Side-chain changes in a minibinder against a Crp/Fnr family regulator

The surface this binder covers is a patch of beta strands and neighbouring loops on a Crp/Fnr family transcriptional regulator from Desulfobacterales. It offers an exposed strand edge, a cluster of hydrophobic side chains and a rim of charged residues. The structures and binding effects here all come from prediction, so treat them as plausible estimates rather than measurements.

Target sequence: MPADIQTIKTFELFKDLKPEELEQLAALMHPIRITEGEVLTRRTDPAHSFYVVLSGNYMIYFKEGRAFTLHNRGDIIGMATVITPFRYRGTTVALTDGEVLEIAGDKFLDLIQSDAALGDRLMHRLNDILAERTVFPEGKKPPETVEAD

Starting binder, 71 residues: SKELIELLKKVVKEIKNDGDDDKEFAKDLIKLYNEVLGGYIEIEITDDNKLILINEKGEKEEVDIDDDSDQ

In silico complex, binder last:
């Protein structure tokens, strides 16, 4: 069953997209149930699936020892499906039962590559999400407030 | 507690060594999650061996878990 458009349009990655763009994305997304302890991604595996969290708590961990939880509706798992070399950089484990939207990575990459305007917006947003979640967010300062005269 | 600190050290070491059976390691992660989250909504383990805990108000608490160098 395809994903609910009213749900996905609220996610930061997909906000402000045209109705037909949302329909294309929703047709690629399928809700799946996740069981506590299930592994969604394995570091170094080919990245075949992109996920968006609907419910549940997940932890992703990386070779350098960094780990963090993914627990918000709309959180992204598996950005490696559209980033070279298309291999997962982290292992993601379900800490609870939950539900995610799954997108086949090859289909998501095809969409991004076939529609340059849509693809550029999605890739820009993915890069912003990655920057906010990674080791480098503290290197960015908030914009300074412009004082009134 | 001492037991929780030892579990944290084990988990951090296992993450860095990348040789574990994922299913057995998942059990350790779930135990850590259950035992730590009595008042927190997010757990982050940094690559410099710090545990960052975030409560439901978004407030952060840091715990240094690299005590191999506390000589």
């Amino acid at each position: 069953m395809p994903a609910d458009i009213q749900t996905i349009k609220t996610f930061e990655l997909f906000k402000d997209l045209k109705p037909e763009e949302l329909e294309q994305l929703a047709a690629l997304m399928h809700p799946i149930r996740i069981t506590e302890g299930e592994v969604l991604t394995r570091r170094t595996d080919p990245a075949h699936s992109f996920y968006v969290v609907l419910s549940g708590n997940y932890m992703i961990y990386f070779k350098e020892g960094r780990a963090f939880t993914l627990h918000n509706r709309g959180d992204i798992i598996g950005m490696a499906t559209v980033i070279t070399p298309f291999r997962y950089r982290g292992t993601t484990v379900a800490l609870t039962d939950g539900e995610v939207l799954e997108i086949a990575g090859d289909k998501f990459l095809d969409l991004i590559q076939s529609d340059a305007a849509l693809g550029d917006r999605l890739m820009h947003r993915l890069n912003d999400i990655l920057a906010e979640r990674t080791v480098f967010p503290e290197g960015k300062k908030p914009p300074e407030t412009v004082e009134a005269d | 507690s001492k037991e929780l600190i030892e579990l944290l050290k084990k988990v951090v070491k296992e993450i860095k060594n990348d040789g574990d059976d994922d299913k057995e390691f998942a059990k350790d992660l779930i135990k850590l999650y259950n035992e730590v989250l009595g008042g927190y909504i997010e757990i982050e383990i940094t690559d410099d061996n710090k545990l960052i805990l975030i409560n439901e108000k978004g407030e952060k608490e840091e715990v240094d878990i690299d005590d191999d160098s506390d000589q």

At the start, the binder's first strand pairs with the target's backbone at A67 and T69. Its second helix lies across target M59, Y61, V93 and L95, the end of its first helix sits by target G65, and its D18 and D22 form salt bridges with target R43 and R42, respectively. All changes are to the binder. Each round is built on and compared with the best design so far, which I call the reference.

Round 1 is I15R+F25I, and the modelled complex seems more loosely bound. In the reference, I15 on the first helix and F25 on the second both lean against target Y61, with I15 also reaching G65. The variant cannot be placed reliably, so its contacts are unknown. A charged arginine may suit this aromatic surface poorly, though either change could be responsible.

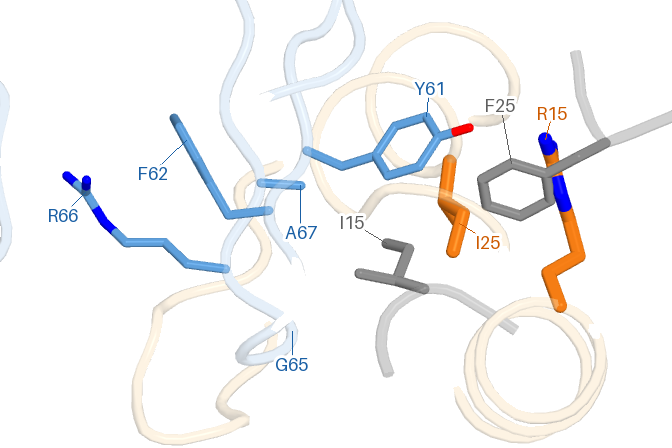
I15R+F25I laid onto the earlier pose near target Y61 and G65, with old side chains gray, new ones orange and target residues blue. In every panel, a dashed line is a polar contact in that particular model; the discussion ignores those that don't recur across predictions.

In round 2, D22A+A26M+L29Y+I43H weakens predicted binding, and no dependable pose emerges. Alanine gives up the charge that pairs with target R42. Methionine and tyrosine add bulk where the second helix faces target V93, and histidine puts a polar ring where I43 meets target M59. Any of these could hurt.

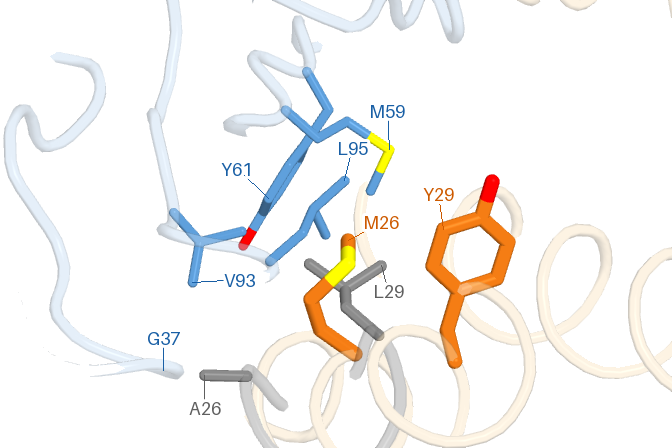
L29Y and A26M beside target M59, Y61, V93 and L95.

Round 3, Y33W+I41V, is classed as affinity-neutral by the prediction. Y33 on the second helix hydrogen-bonds to target N57 and rests against L95 and T96. Tryptophan loses that bond and lies against target T69 and L95 instead. The pose shifts, and strand residue 41, previously at the fringe, makes a backbone hydrogen bond with target T69. Gains and losses may cancel, and the starting design remains the reference.

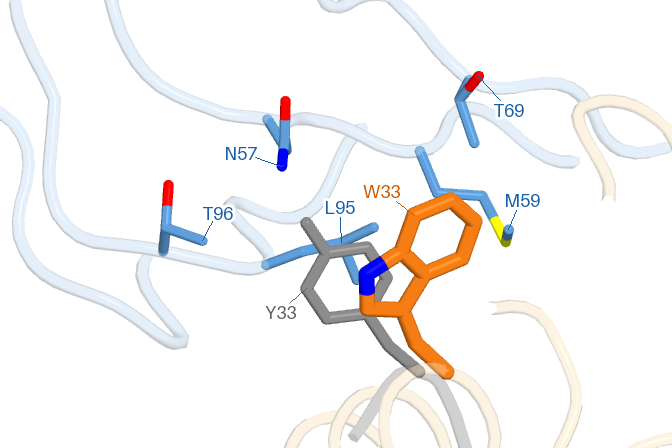
Y33W among target N57, T69, L95 and T96.

For round 4, the D22K+L29Q variant's computed binding underperforms the reference, and its position on the target is uncertain. Lysine puts a positive charge where aspartate paired with target R42. Glutamine puts a polar amide where leucine met target M59, Y61 and V93. Both look like chemical mismatches.

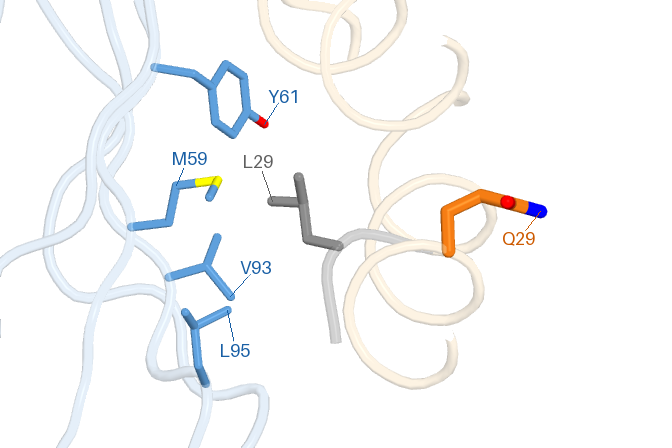
L29Q laid onto the earlier pose near target M59, Y61 and V93.

Round 5 brings D22I+D47E, and predicted affinity turns out lower. Isoleucine cannot keep the salt bridge to target R42, while D47 is a loop residue that only grazes target E64, G65 and R66. With no trustworthy pose to inspect, I suspect the lost bridge.

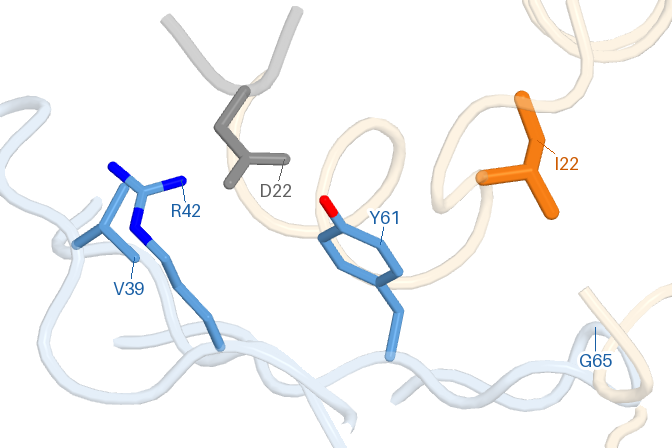
D22I laid onto the earlier pose near target V39, R42 and Y61.

Round 6 assesses D18E+I30H, which is expected to bind less strongly than the reference and yields no settled pose. Glutamate keeps the charge of loop residue 18 but alters its reach toward target R43. Histidine replaces a hydrophobic helix residue touching target E36 and L95. Either the spacing or the added polarity could be the problem.

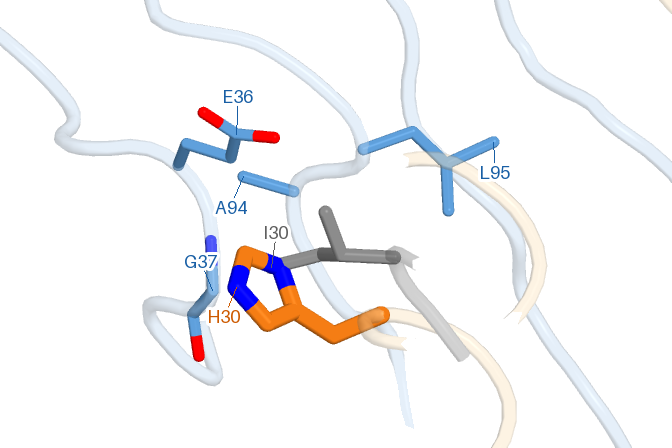
I30H next to target E36, G37 and L95.

With F25L+D47E in round 7, the predicted complex seems far more tightly bound, and this becomes the reference. Leucine keeps the contact with target Y61 using a smaller side chain. The longer E47 now lies against target E64 and R66, despite sharing a charge with E64. Elsewhere, binder K16 reaches target E64 and binder I41 hydrogen-bonds through its backbone to target H71, while binder A26 takes over from L29 in touching target V93.

The binder may be seating itself better overall, though neither change can take the credit alone. D47E also appeared in round 5, which adds to the suspicion that D22I was the trouble there.

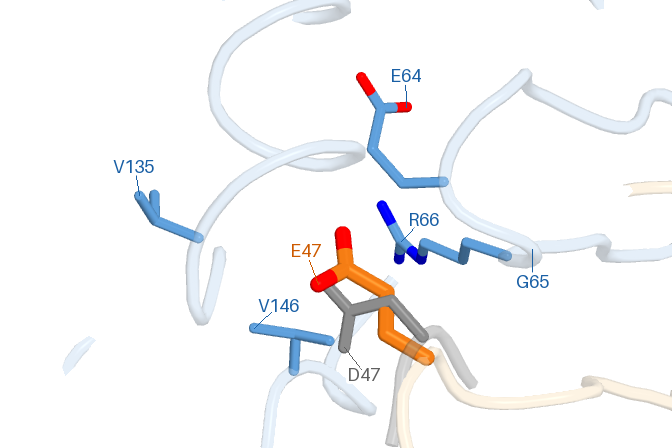
D47E beside target E64, G65 and R66.

In round 8, K16P+I45L greatly weakens computed binding, leaving no credible pose. K16 touches target E64 and G65, and proline both removes that long side chain and tends to disrupt a helix. I45 pairs with the backbone of target A67. Leucine could make the same bond, but it favors strands less than isoleucine does.

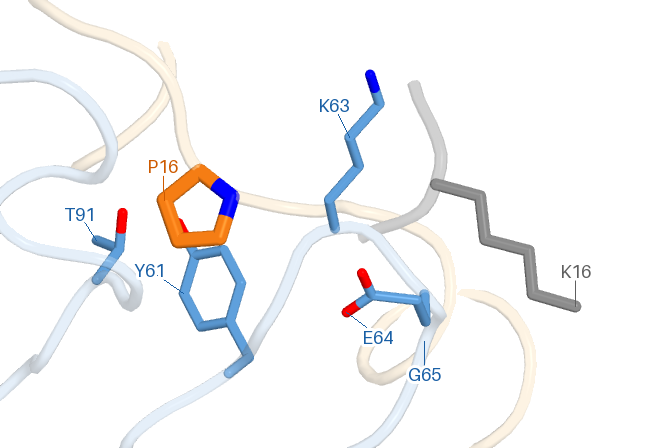
K16P laid onto the earlier pose near target K63, E64 and G65.

The prediction classes round 9, D22Y+I43Y, as strongly affinity-reducing. In the current reference, D22 bridges to target R42 and hydrogen-bonds to Y61. Tyrosine touches target R42 and T91 but makes neither bond. The strand pairing also slips: binder residue 43 moves from target T69 to A67, and binder I41 takes over at T69. Binder K16 loses target E64 and G65. The larger rings may not fit the original alignment.

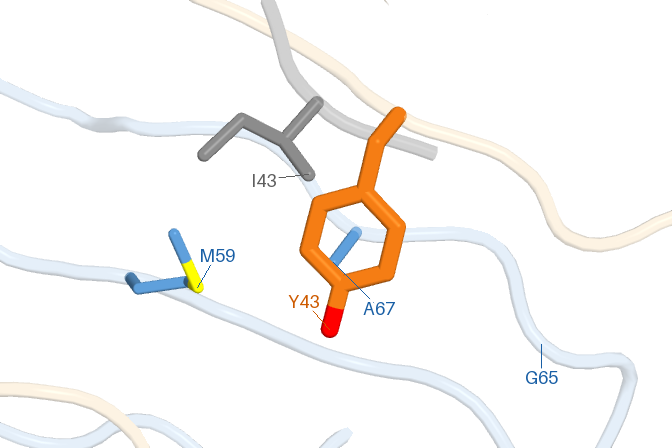
I43Y near target M59, G65 and A67, with the old binder laid onto the new pose.

In round 10, the D22E+I30L+I43K+E44T variant's predicted binding falls far short of the reference, and its placement is unresolved. The changes at 22 and 30 keep their chemical character. The strand changes are harsher: lysine brings a charge to the contact with target M59, and threonine removes the salt bridge that E44 now makes with target R66. Those two are my likelier suspects.

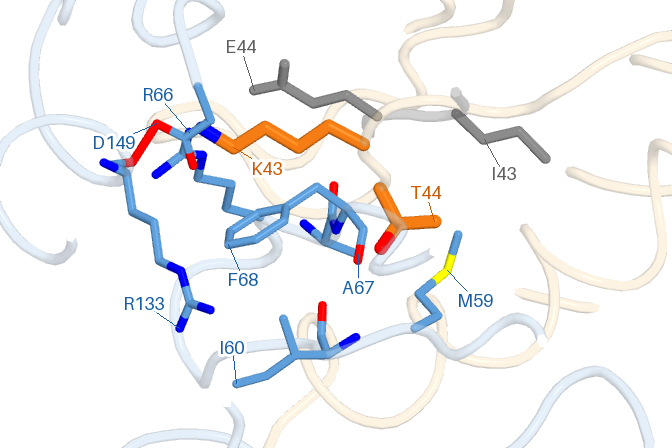
I43K and E44T laid onto the earlier pose near target M59, R66 and F68.

Following K16E+L29I in round 11, computed affinity turns out much lower, with no firm pose. Glutamate at 16 would face a like charge in target E64. Isoleucine at 29 stays hydrophobic, but it branches closer to the backbone and may fit target M59 and Y61 less well than leucine.

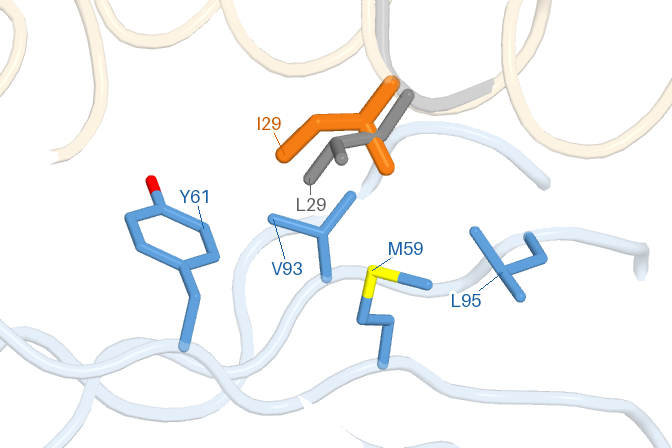
L29I facing target M59, Y61, V93 and L95.

Round 12 looks at D22I+L29S, which is predicted to bind far less strongly than the reference. No reliable complex appears, but the chemistry suggests two costs. Isoleucine cannot bond to target R42 or Y61 as aspartate does, and serine is too small and polar to cover target M59 and Y61.

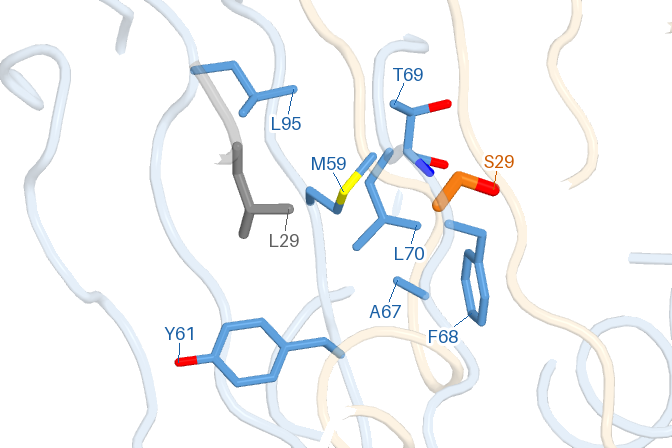
L29S laid onto the earlier pose near target M59, Y61 and L95.

With D22L+L25Y+E47R+D48E in round 13, the modelled complex seems far more loosely bound, and the pose is undetermined. The acid facing target R42 is gone again, and a large ring returns beside target Y61. Arginine at 47 could attract target E64 but repel R66, while binder D48 had no lasting contact to lose. These effects cannot be separated.

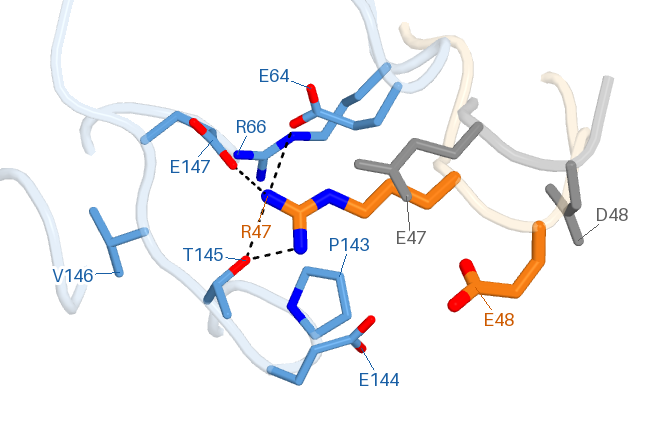
E47R and D48E near target E64, R66 and E147.

In round 14, D22E+E42Q improves predicted binding and becomes the reference. Glutamate at 22 keeps the salt bridge and, with its extra methylene, lies against target V39 and R42, although the hydrogen bond to target Y61 goes. On the binder's strand, Q42 touches target H71 just as E42 did. The visible gain is at 22, but the changes were made together. D22E was also part of round 10, so that loss probably owed more to its companions.

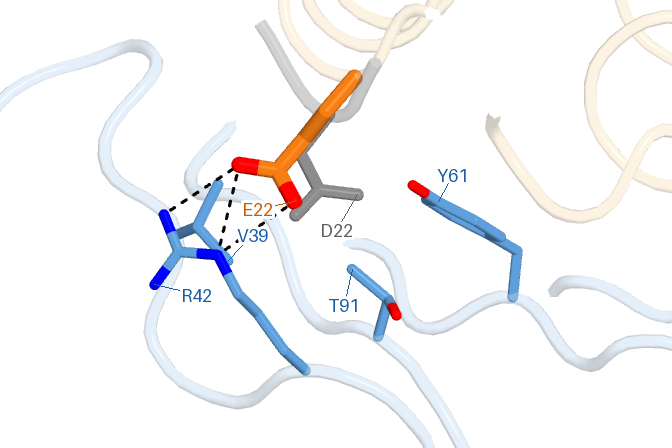
D22E beside target V39, R42 and Y61.

Round 15, L29F+Y33F+Q42M+E47V, is classed as strongly affinity-reducing in the model. F29 adds target A67 and V93 to leucine's contacts, M42 stays on target H71, and V47 touches target E64 and R66 without the charge conflict. However, F33 lacks the hydroxyl that bonded to target N57, binder K16 leaves target G65, and binder E22 leaves target V39. The bigger ring at 29 may push the binder out of position, so a wider hydrophobic contact need not mean a better fit.

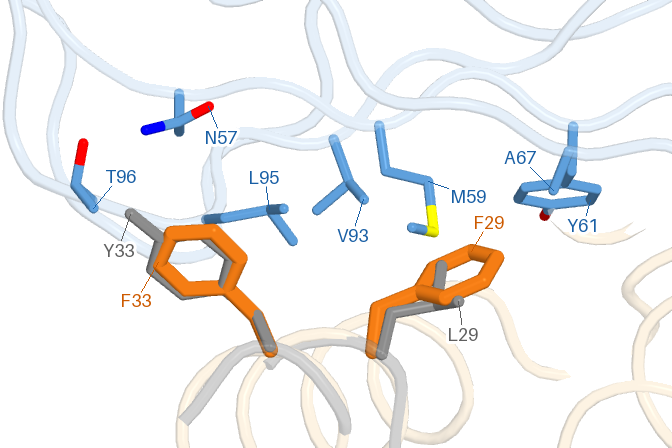
L29F and Y33F against target N57, M59, Y61, V93 and L95.

For round 16, the I15V+L29D+Q42R+E44A variant's computed binding badly underperforms the reference. V15 keeps target Y61 but loses G65, and D29 no longer engages the hydrophobic patch. The pose shifts, taking binder residues 42 and 44 toward target F136. The salt bridges from binder 44 to target R66 and from binder D18 to target R43 both disappear. New contacts, including one from binder E24 to target R42, apparently do not compensate.

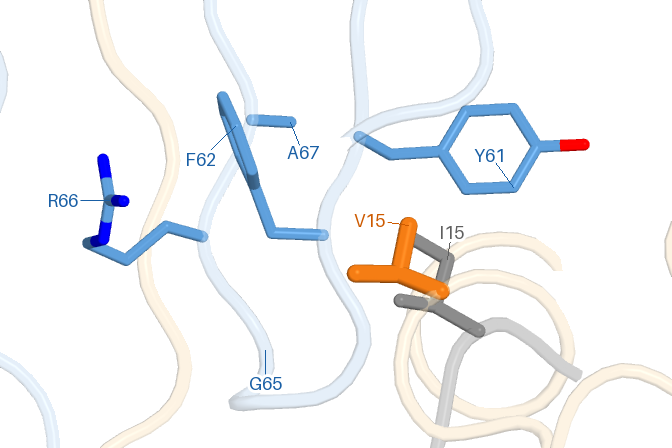
I15V near target Y61, F62 and G65.

After I41V+Q42D in round 17, predicted affinity turns out about unchanged, and the reference stays. V41 only brushes target T69, while binder D42 keeps the contact with target H71 and adds hydrogen bonds to it and to T69. Such bonds may gain little at the rim of an interface, where water can satisfy the same groups.

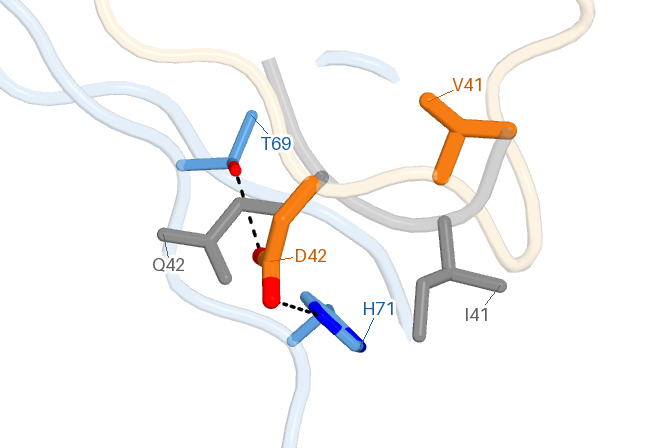
Q42D and I41V beside target T69 and H71.

Round 18 assesses E44D+E47D, and the variant is expected to bind less strongly than the reference. Both changes keep the charge and shorten the side chain. D44 touches target F68 and F136 but loses the salt bridge to R66. D47 touches target R66 and no longer meets E64. Reach seems to matter here as well as charge.

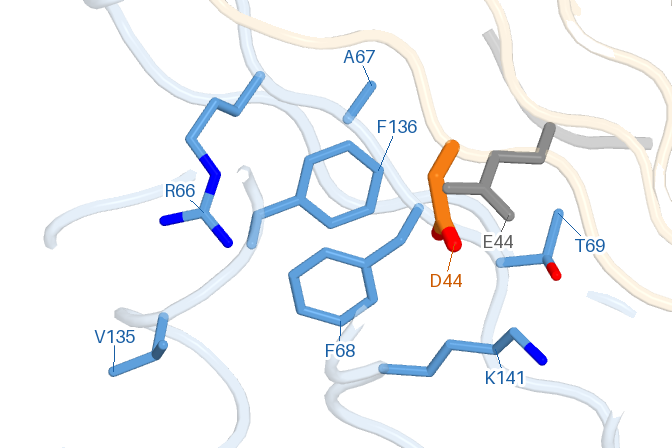
E44D near target R66, F68 and F136.

With D20E+V36Y+Q42K+V63I in round 19, the predicted complex seems more tightly bound, and this becomes the reference. Binder positions 20, 36 and 63 make no persistent target contact before or after. Binder K42 only skims target T69 and H71, and binder I45 loses its side-chain contact with target A67. The contacts do not explain this gain.

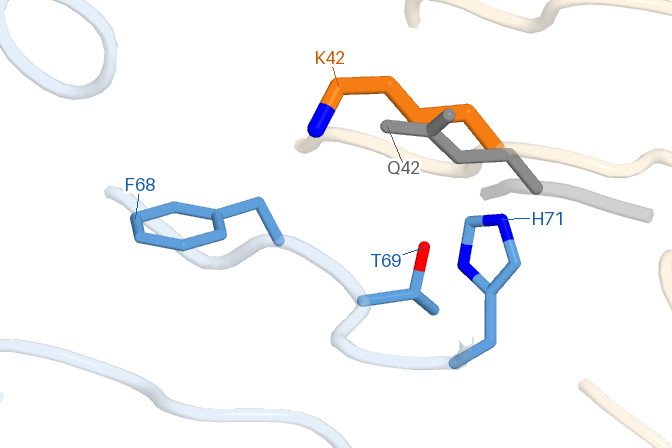
Q42K near target F68, T69 and H71.

The round 19 design is the best overall. Relative to the start it carries D20E+D22E+F25L+V36Y+E42K+D47E+V63I, and it is predicted to bind far better, with a confidently modelled interface.

Final binder: SKELIELLKKVVKEIKNDGEDEKELAKDLIKLYNEYLGGYIKIEITEDNKLILINEKGEKEEIDIDDDSDQ

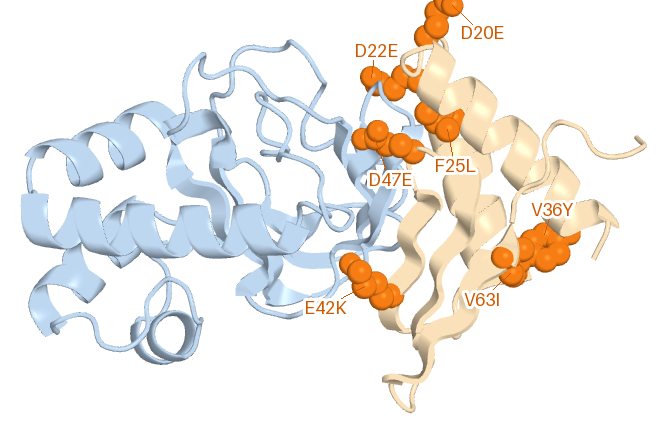
The whole final complex, with the target pale blue, the binder pale orange and the side chains that differ from the start as orange spheres.

So what does this target want? Since every round combines changes, the advice for any one position is an inference. The predictions favor a binder strand paired with target A67 and T69 through I45 and I43, with the side chain of I43 against target M59. They also favor medium-sized aliphatic side chains over the hydrophobic patch: binder I15 and L25 on target Y61, L29 on target M59 and Y61, and I30 on target L95, with small A26 against target V93. Binder Y33 supplies both a ring for target L95 and a hydroxyl for target N57, although a tryptophan variant holds level.

Around that core, the predictions favor acids that reach the target's arginines: binder D18 for R43, E22 for R42 and E44 for R66. Binder K16 stays by target G65, and glutamate at 47 is tolerated despite the acids near it. Binder positions 41 and 42 look more forgiving, with acidic, neutral and basic residues at 42 all appearing in a reference. The main things to avoid are removing the acid at 22, replacing L29, putting bulky rings or charges at 43, and shortening E44, since every variant that does one of these is predicted to bind more weakly.